Q: One lysine on the target lies between an aspartate from the antibody's VH and a glutamate from its VL. The target is a bacterial iron-binding zinc finger CDGSH type domain-containing protein, and the binder is an Fv.

Target: MKMEERTTISTYENGPFLVTGGLFRIVDADGDEFPVEKETIALCRCGASMKKPFCDGMHSKVGFRAAERSVREGA

Starting design: VH: EVKLLESGPGLVQPSQTLSLTCTVSGFSLTKYIVSWVRQPPGKGLEWIAAIYGKGQTNYNSALKSRLSINRDTSKSQVFLKMNSLQTEDTAIYFCTRDPNEGDLDYWGPGTMVTVSS VL: DIQMTQSPPSLSASLGDKVTITCQASQDIEFFLAWYQQKPGKAPRQLIRYTKELELGTPSRFSGSGSGRDFSFSISNVASEDIASYYCLQDTGTLTFGAGTKLEIK

The predicted pose of the binder on its target:
């Protein structure tokens, strides 16, 4: 099975998680769904969004820093 | 079916307070953001205020000192109050829905507010 | 607050032309920029979100590009149904529309 059809969660440098690929649900701790009507969404990573779980740009205002890179084998 | 409908006074005098109501149907105010946007005749769009699903509010900073946004979730109503009206506040006022993804996807037809002596 | 400088304020185009509208933000808004179309007497409609992602039902002749502070919106092969005013919108907590561009067909 080719991997190009997977839901992808990307980390934007100093910013949100970007979710692409469609066919996903976002649920709260009780299992109730948040509205998701687009195929690409941005989720809060910094914890400061006023519309959690969705990003609203607060990461820039609070100076959020995250530039993690995955560990590569063979280095 | 998602609908939004604005209601307001039509004509008001300078220095008075504007009170607008947005009545919504087809969605829950606890799950969506509702924003107010205005448009002076023949001019561009200006965002005014939003109330979030959890009740938090956000305002256009240039207007914030004159604005208040509130809601009654059991009646599916959002309220906008603007103090100290001036003739420059003459505009069509829209309420619009934001599904939390940066898309103002459903709009009311707008209500005209004229500020004139 | 973030200011959006949109230009030009009006455009006159012939059918089939390519037109380009620009918006500049007063500070870095990354990719959080949308484009709206408003026909006379109607509420606006979103055409593009996240700088370049076409909304469902947006014809492929519409496009967006840019990042950071500088953004462009283009219509290739302008058609008569494209007569409208166009607005950029930044959404980084507060919302700011550009001043708009009125497109007319000459």
């Amino acid at each position: 099975m080719k991997m190009e059809e997977r839901t992808t969660i990307s980390t934007y440098e100093n910013g949100p998680f970007l979710v692409t690929g469609g066919l996903f649900r976002i649920v709260d701790a009780d299992g109730d769904e948040f509205p998701v009507e687009k195929e690409t969404i941005a989720l809060c990573r910094c914890g400061a969004s006023m519309k959690k779980p969705f990003c609203d740009g607060m990461h820039s205002k609070v100076g959020f820093r995250a530039a993690e890179r995955s560990v590569r084998e063979g280095a | 079916e998602v609908k939004l409908l604005e209601s307001g006074p039509g004509l008001v005098q300078p220095s008075q307070t504007l009170s607008l109501t947005c009545t919504v149907s087809g969605f829950s105010l606890t799950k969506y953001i509702v924003s107010w946007v205005r448009q002076p005749p023949g001019k561009g769009l200006e965002w005014i205020a939003a109330i979030y699903g959890k009740g938090q509010t956000n305002y256009n900073s240039a207007l914030k000192s004159r604005l208040s946004i509130n809601r009654d979730t059991s009646k599916s109503q959002v309220f906008l109050k603007m103090n100290s009206l001036q003739t420059e506040d003459t505009a069509i006022y829209f309420c619009t829905r934001d599904p939390n993804e940066g898309d103002l996807d459903y709009w009311g037809p707008g209500t005209m507010v004229t500020v004139s002596s | 607050d973030i200011q959006m400088t949109q230009s030009p304020p009006s455009l006159s185009a012939s059918l089939g032309d390519k037109v380009t509208i620009t918006c500049q933000a007063s500070q870095d808004i990354e990719f959080f920029l949308a484009w709206y179309q408003q026909k006379p007497g109607k509420a606006p409609r979103q055409l593009i979100r996240y700088t370049k992602e076409l909304e469902l039902g947006t014809p492929s002749r519409f496009s967006g590009s840019g990042s950071g502070r500088d953004f462009s919106f283009s219509i290739s092969n302008v058609a008569s149904e494209d007569i409208a005013s166009y607005y950029c919108l930044q959404d980084t907590g507060t919302l700011t529309f550009g001043a708009g561009t009125k497109l007319e067909i000459k």

Which lysine is it?

A: K38, on a target loop, paired with VH D103 and VL E55. Numbering runs sequentially along each chain, and residues without VH or VL belong to the target. Every structure and binding verdict here comes from prediction, not measurement. Each step is compared with the reference, the best design so far.

Q: Here is a claim: VH E101G and the reference are predicted to bind about equally. True or false?

A: True, about equally. In CDR-H3, VH E101 hydrogen-bonds to the backbone of E37 and K38 and rests against K38, I41 and F54. Glycine gives that up and only grazes K51. The VH D103 salt bridge also goes, and VL R49 comes near the like-charged K38, while VL Y50 gains packing on A42. The glutamate seems dispensable despite its contacts. The reference stays.

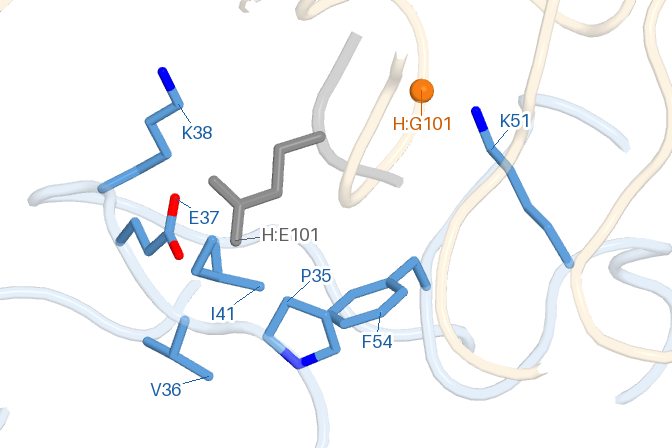
VH E101G near E37, K38, I41 and F54, with the old side chain gray, the new one orange and target residues blue. Only one of the repeated predictions is pictured each time, with dashes for its possible hydrogen bonds; the text counts only contacts that most of the models share.

Q: Can VH T57P/N100H with VL T92V/T94S out-bind the reference in the model?

A: No, it ties and is not kept. In CDR-H3, VH N100 lies against F54; histidine adds V36, E37, I41 and a hydrogen bond to the P35 backbone, but neighboring VH E101 loses its backbone bonds. In CDR-L3, VL T92V trades a backbone bond to K61 for contact with G57. VH 57 still just brushes M50, and VL 94 makes no lasting contact. Gains and losses may cancel.

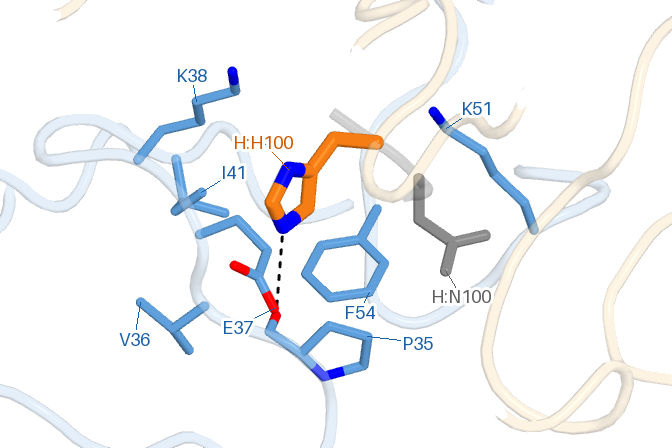
VH N100H beside P35, V36, E37, I41 and F54.

Q: Should I expect VH T57V with VL F32L/Y50D/E55S to boost binding?

A: No, expect a decline. The model cannot place this variant reliably, so only the old contacts offer clues. VL F32 covers C55 and H59, VL Y50 lies on T40 and I41 and bonds to the A42 backbone, and VL E55 pairs with K38. Losing two rings and a charge could all matter, while VH T57 hardly reaches the target.

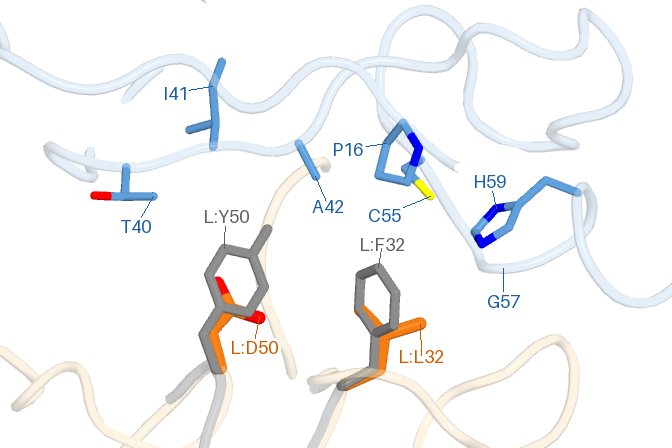
VL Y50D and F32L laid onto the reference pose, near T40, I41, A42, C55 and H59.

Q: What is the predicted net effect of VH Y32H on binding?

A: A net loss, with no dependable binding geometry. In CDR-H1, VH Y32 sits against P35 and hydrogen-bonds to E37. Histidine can also donate a hydrogen bond but is shorter, so it may reach less well in these surroundings.

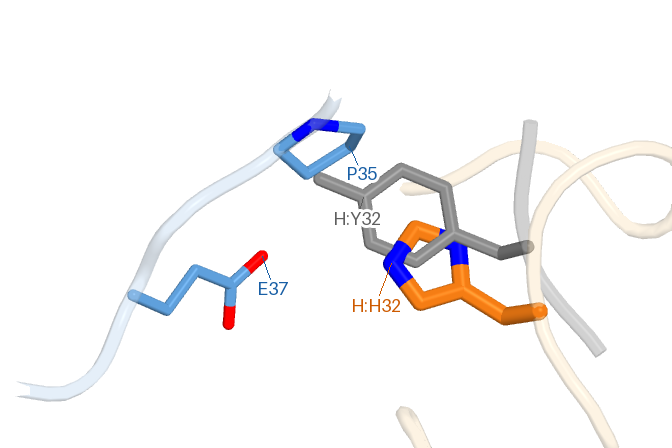
VH Y32H next to P35 and E37.

Q: Another claim: VH K31F/T57L/E101W with VL E55T is predicted to match the reference. True or false?

A: False; it is predicted to bind worse, and its placement is uncertain. VH K31 normally touches P35, and VH T57 skims M50. Tryptophan may crowd the space VH E101 occupies by I41 and F54, and threonine cannot replace the charge VL E55 offers K38. No single change can be blamed.

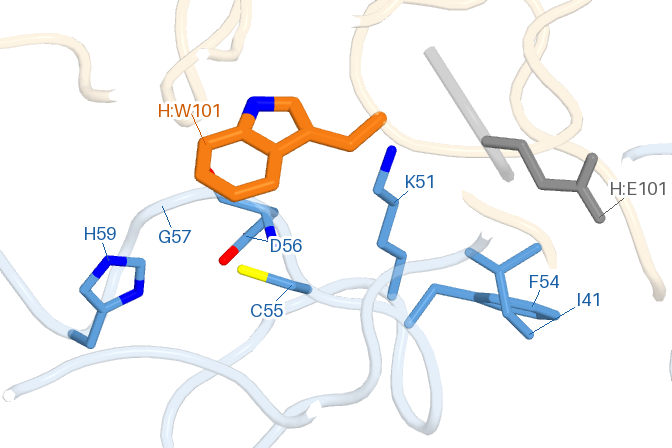
VH E101W laid onto the reference pose, among I41, K51, F54 and C55.

Q: Can VH I33L/N58F/R97K with VL T92S out-bind the reference in the model?

A: No, it falls short, without a settled pose. VH I33 rests on K51, VH R97 forms a salt bridge with E37, and the VL T92 backbone bonds to K61; VH N58 has no stable contact. Three changes are conservative, but leucine branches differently and lysine lacks arginine's broad, flat tip, so the fit could still suffer.

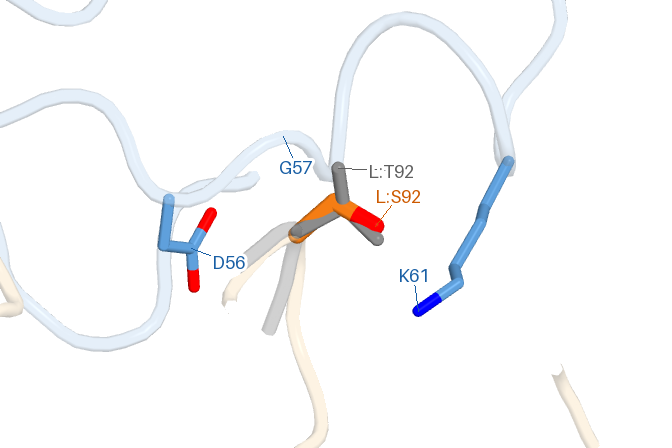
VL T92S near D56, G57 and K61.

Q: Should I expect VL E55S alone to help binding?

A: No, expect a decline, with no trustworthy pose. Serine is short and neutral, so it cannot keep this CDR-L2 position's salt bridge with K38. That loss is the likely cause, and it might suffice to explain the earlier decline that included this change.

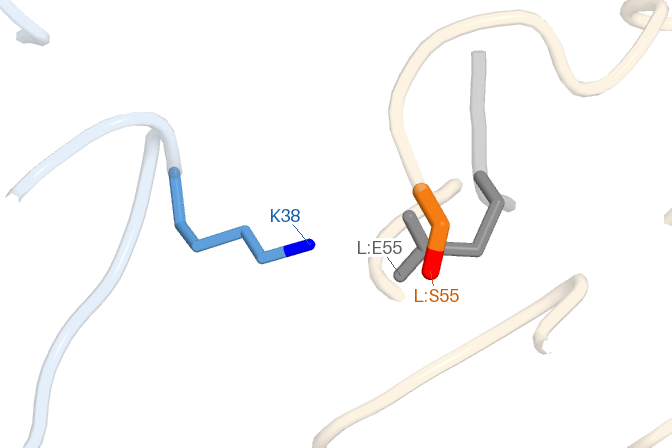
VL E55S facing K38.

Q: What net effect is predicted for VH Y52S/R97H/D103T with VL E53N?

A: A net loss, and the complex is too uncertain to read. Serine removes the CDR-H2 ring that lies over M50 and K51. VH R97 and VH D103 give up charges that pair with E37 and K38, and VL E53, which hydrogen-bonds to T40, is shortened. Any of these could contribute.

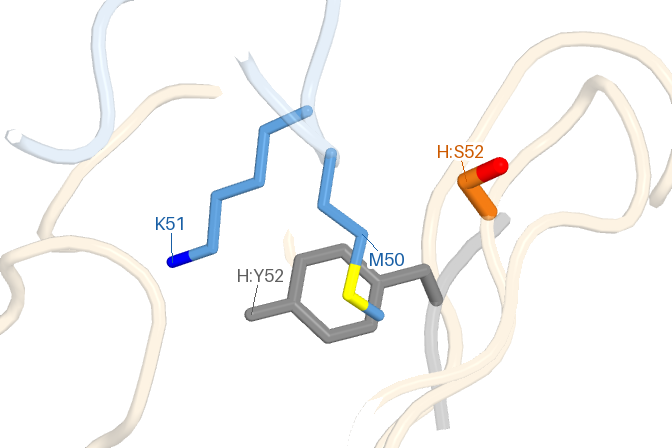
VH Y52S beside M50 and K51.

Q: True or false: VH Y52K/R97F/P99D with VL G93K is predicted to bind about as well as the reference?

A: False; the prediction is weaker binding and an unresolved pose. Lysine at VH 52 replaces ring packing with a positive charge near K51, and phenylalanine at VH 97 cannot pair with E37. VH P99 only skirts P35 and E37, while VL G93 bonds to D56 backbone to backbone. Charge mismatch is plausible, but the changes are not separated.

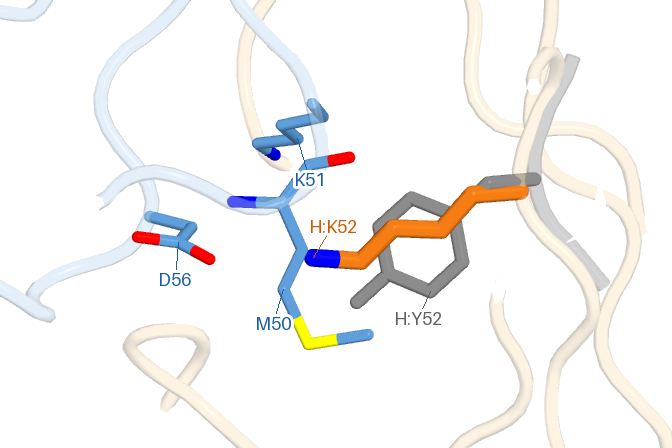
VH Y52K laid onto the reference pose, near M50, K51 and D56.

Q: Can VL F31V out-bind the reference in the model?

A: No, it falls short and finds no convincing placement. In CDR-L1, VL F31 lies against Y12 and L18 on the target's strands. Valine is hydrophobic too, but probably too small to span that patch.

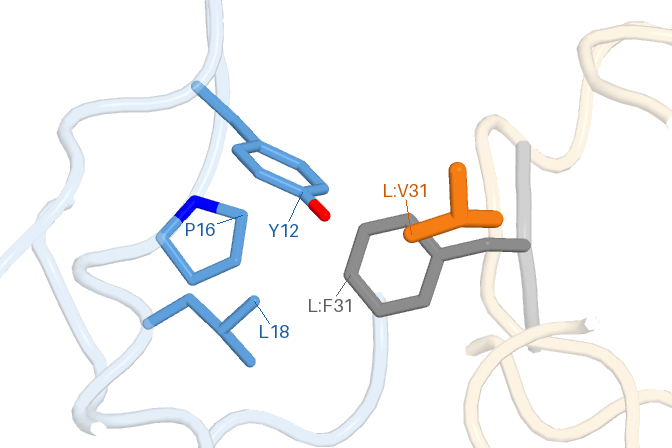
VL F31V by Y12, P16 and L18.

Q: Should I expect a boost from VH N58F/R97K/D103T with VL E53G?

A: No, expect weaker binding; the pose is again doubtful. VH 58 gains bulk where it has no regular partner, VH R97K alters the bridge to E37, VH D103T removes one to K38, and VL E53G deletes the side chain that holds T40. Every variant changing VH R97 has declined, but always with other changes present.

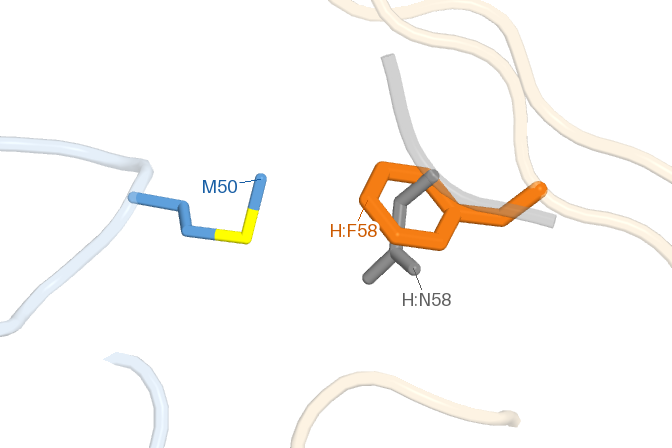
VH N58F near M50.

Q: What is the predicted net effect of VH E101D with VL E30D/F31V/Y50F?

A: A net loss, with no reliable structure. The aspartates keep their charge but shorten the reach of VH 101 toward the E37 and K38 backbone, and of VL 30 toward H59. VL Y50F drops the hydroxyl that can bond to A42. VL F31V is unfavorable alone, so the others need not be harmful.

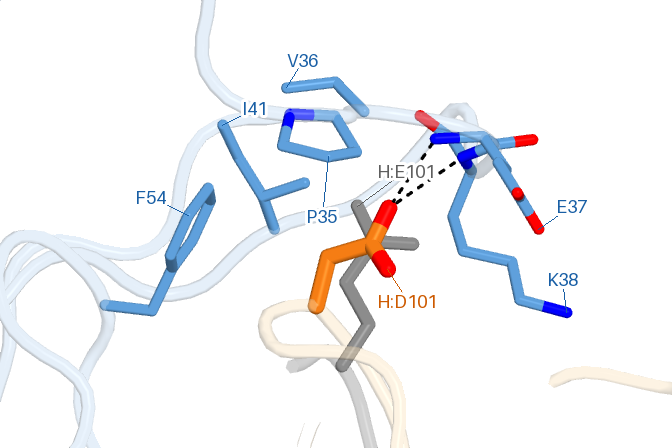
VH E101D near E37, K38, I41 and F54.

Q: The claim is that VL G93K alone ties the reference in predicted binding. True or false?

A: False; it is predicted to bind worse, with its position on the target unclear. The VL G93 backbone bonds to the D56 backbone. Lysine might seem to suit that aspartate, but a long, charged side chain may fit poorly so close to the target, with K61 nearby.

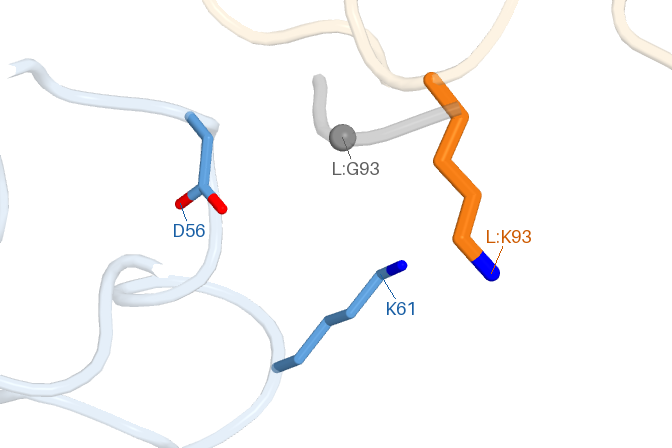
VL G93K beside D56 and K61.

Q: Can VL F32L alone out-bind the reference in the model?

A: No, it falls short, and no firm pose emerges. This CDR-L1 ring covers C55 and the helical H59. Leucine keeps the hydrophobicity but loses the flat aromatic face, which this surface appears to prefer.

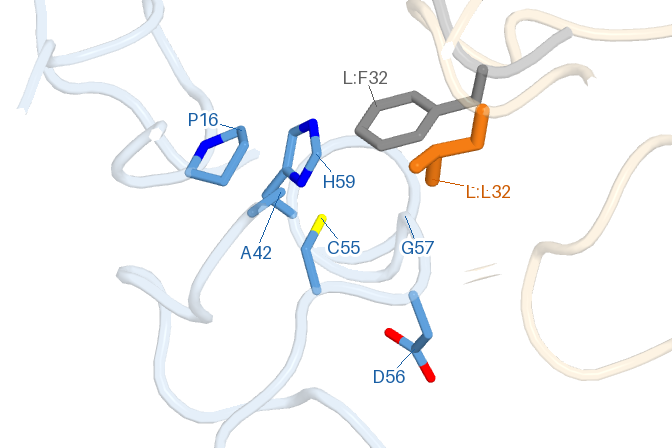
VL F32L near C55, G57 and H59.

Q: Should I expect VL E55V to improve binding?

A: No, expect a decline, again without a credible pose. Valine, like serine, cannot form the salt bridge with K38. Since polar and hydrophobic replacements both lose, the acidic side chain is probably what counts.

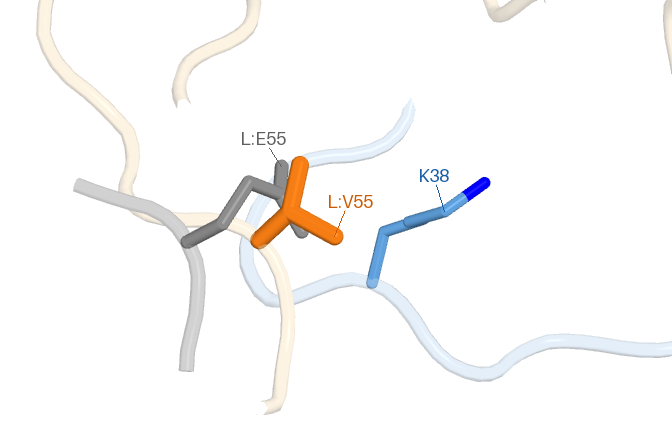
VL E55V facing K38.

Q: What net effect on binding is predicted for VH Q56N?

A: A net gain. In CDR-H2, VH Q56 scarcely meets M50, whereas asparagine hydrogen-bonds to its backbone. The shorter side chain seems to put the amide at a better distance. This variant becomes the reference.

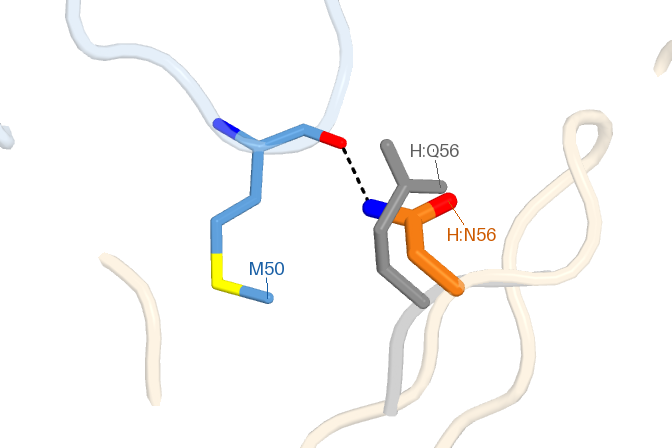
VH Q56N next to M50.

Q: Claim: adding VH Y32H/E101G/D103G and VL G93P leaves predicted binding about the same. True or false?

A: False; the variant is predicted to bind far better and becomes the reference. VL P93 exchanges glycine's backbone bond for packing on D56 and M58, where a compact ring may fit better than lysine. VH H32 keeps the P35 contact and the E37 hydrogen bond, though it packs less on E37.

The glycines shed the contacts of VH E101 and the VH D103 bridge to K38, perhaps letting CDR-H3 settle differently. VH D98 gains a salt bridge with K51, and VH P99 shifts from E37 to K38. Against that, VH N100 loses a backbone bond to K51, and VH R97 nears the like-charged K38. Alone on the starting design, VH Y32H loses and VH E101G ties, so context seems to matter, and no one change earns the credit.

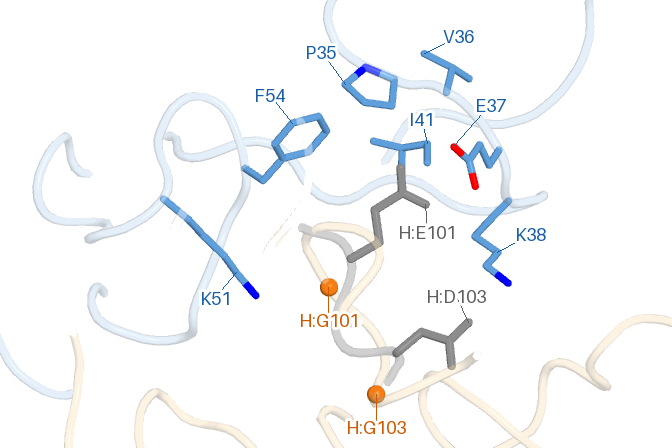
VH E101G and D103G near E37, K38, K51 and F54.

Q: Which design is best overall?

A: That one, carrying VH Y32H/Q56N/E101G/D103G and VL G93P. It has a confidently modelled interface and is predicted to bind far better than the start.

Final design: VH: EVKLLESGPGLVQPSQTLSLTCTVSGFSLTKHIVSWVRQPPGKGLEWIAAIYGKGNTNYNSALKSRLSINRDTSKSQVFLKMNSLQTEDTAIYFCTRDPNGGGLDYWGPGTMVTVSS VL: DIQMTQSPPSLSASLGDKVTITCQASQDIEFFLAWYQQKPGKAPRQLIRYTKELELGTPSRFSGSGSGRDFSFSISNVASEDIASYYCLQDTPTLTFGAGTKLEIK

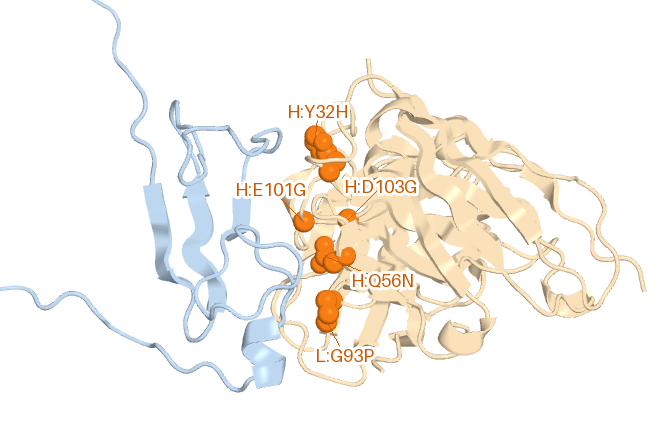
The whole final complex, target pale blue and binder pale orange, with side chains that differ from the start as orange spheres.

Q: What does this target want from a binder?

A: The predictions favor acidic partners for its lysines: VL E55 at K38, joined in the final design by VH D105, and VH D98 at K51. They favor aromatic rings at VL 31, against Y12 and L18, and VL 32, against C55 and H59, plus a short amide at VH 56 for the M50 backbone. VH R97 at E37, VH Y52 over M50 and K51, and VL Y50 and VL E53 at T40 look worth keeping, though none is tested alone.

Glycines at VH 101 and 103, histidine at VH 32 and proline at VL 93 are favored as a set. The predictions argue against neutralizing VL E55, shrinking the CDR-L1 rings, placing lysine at VL 93, or making VH Y32H by itself.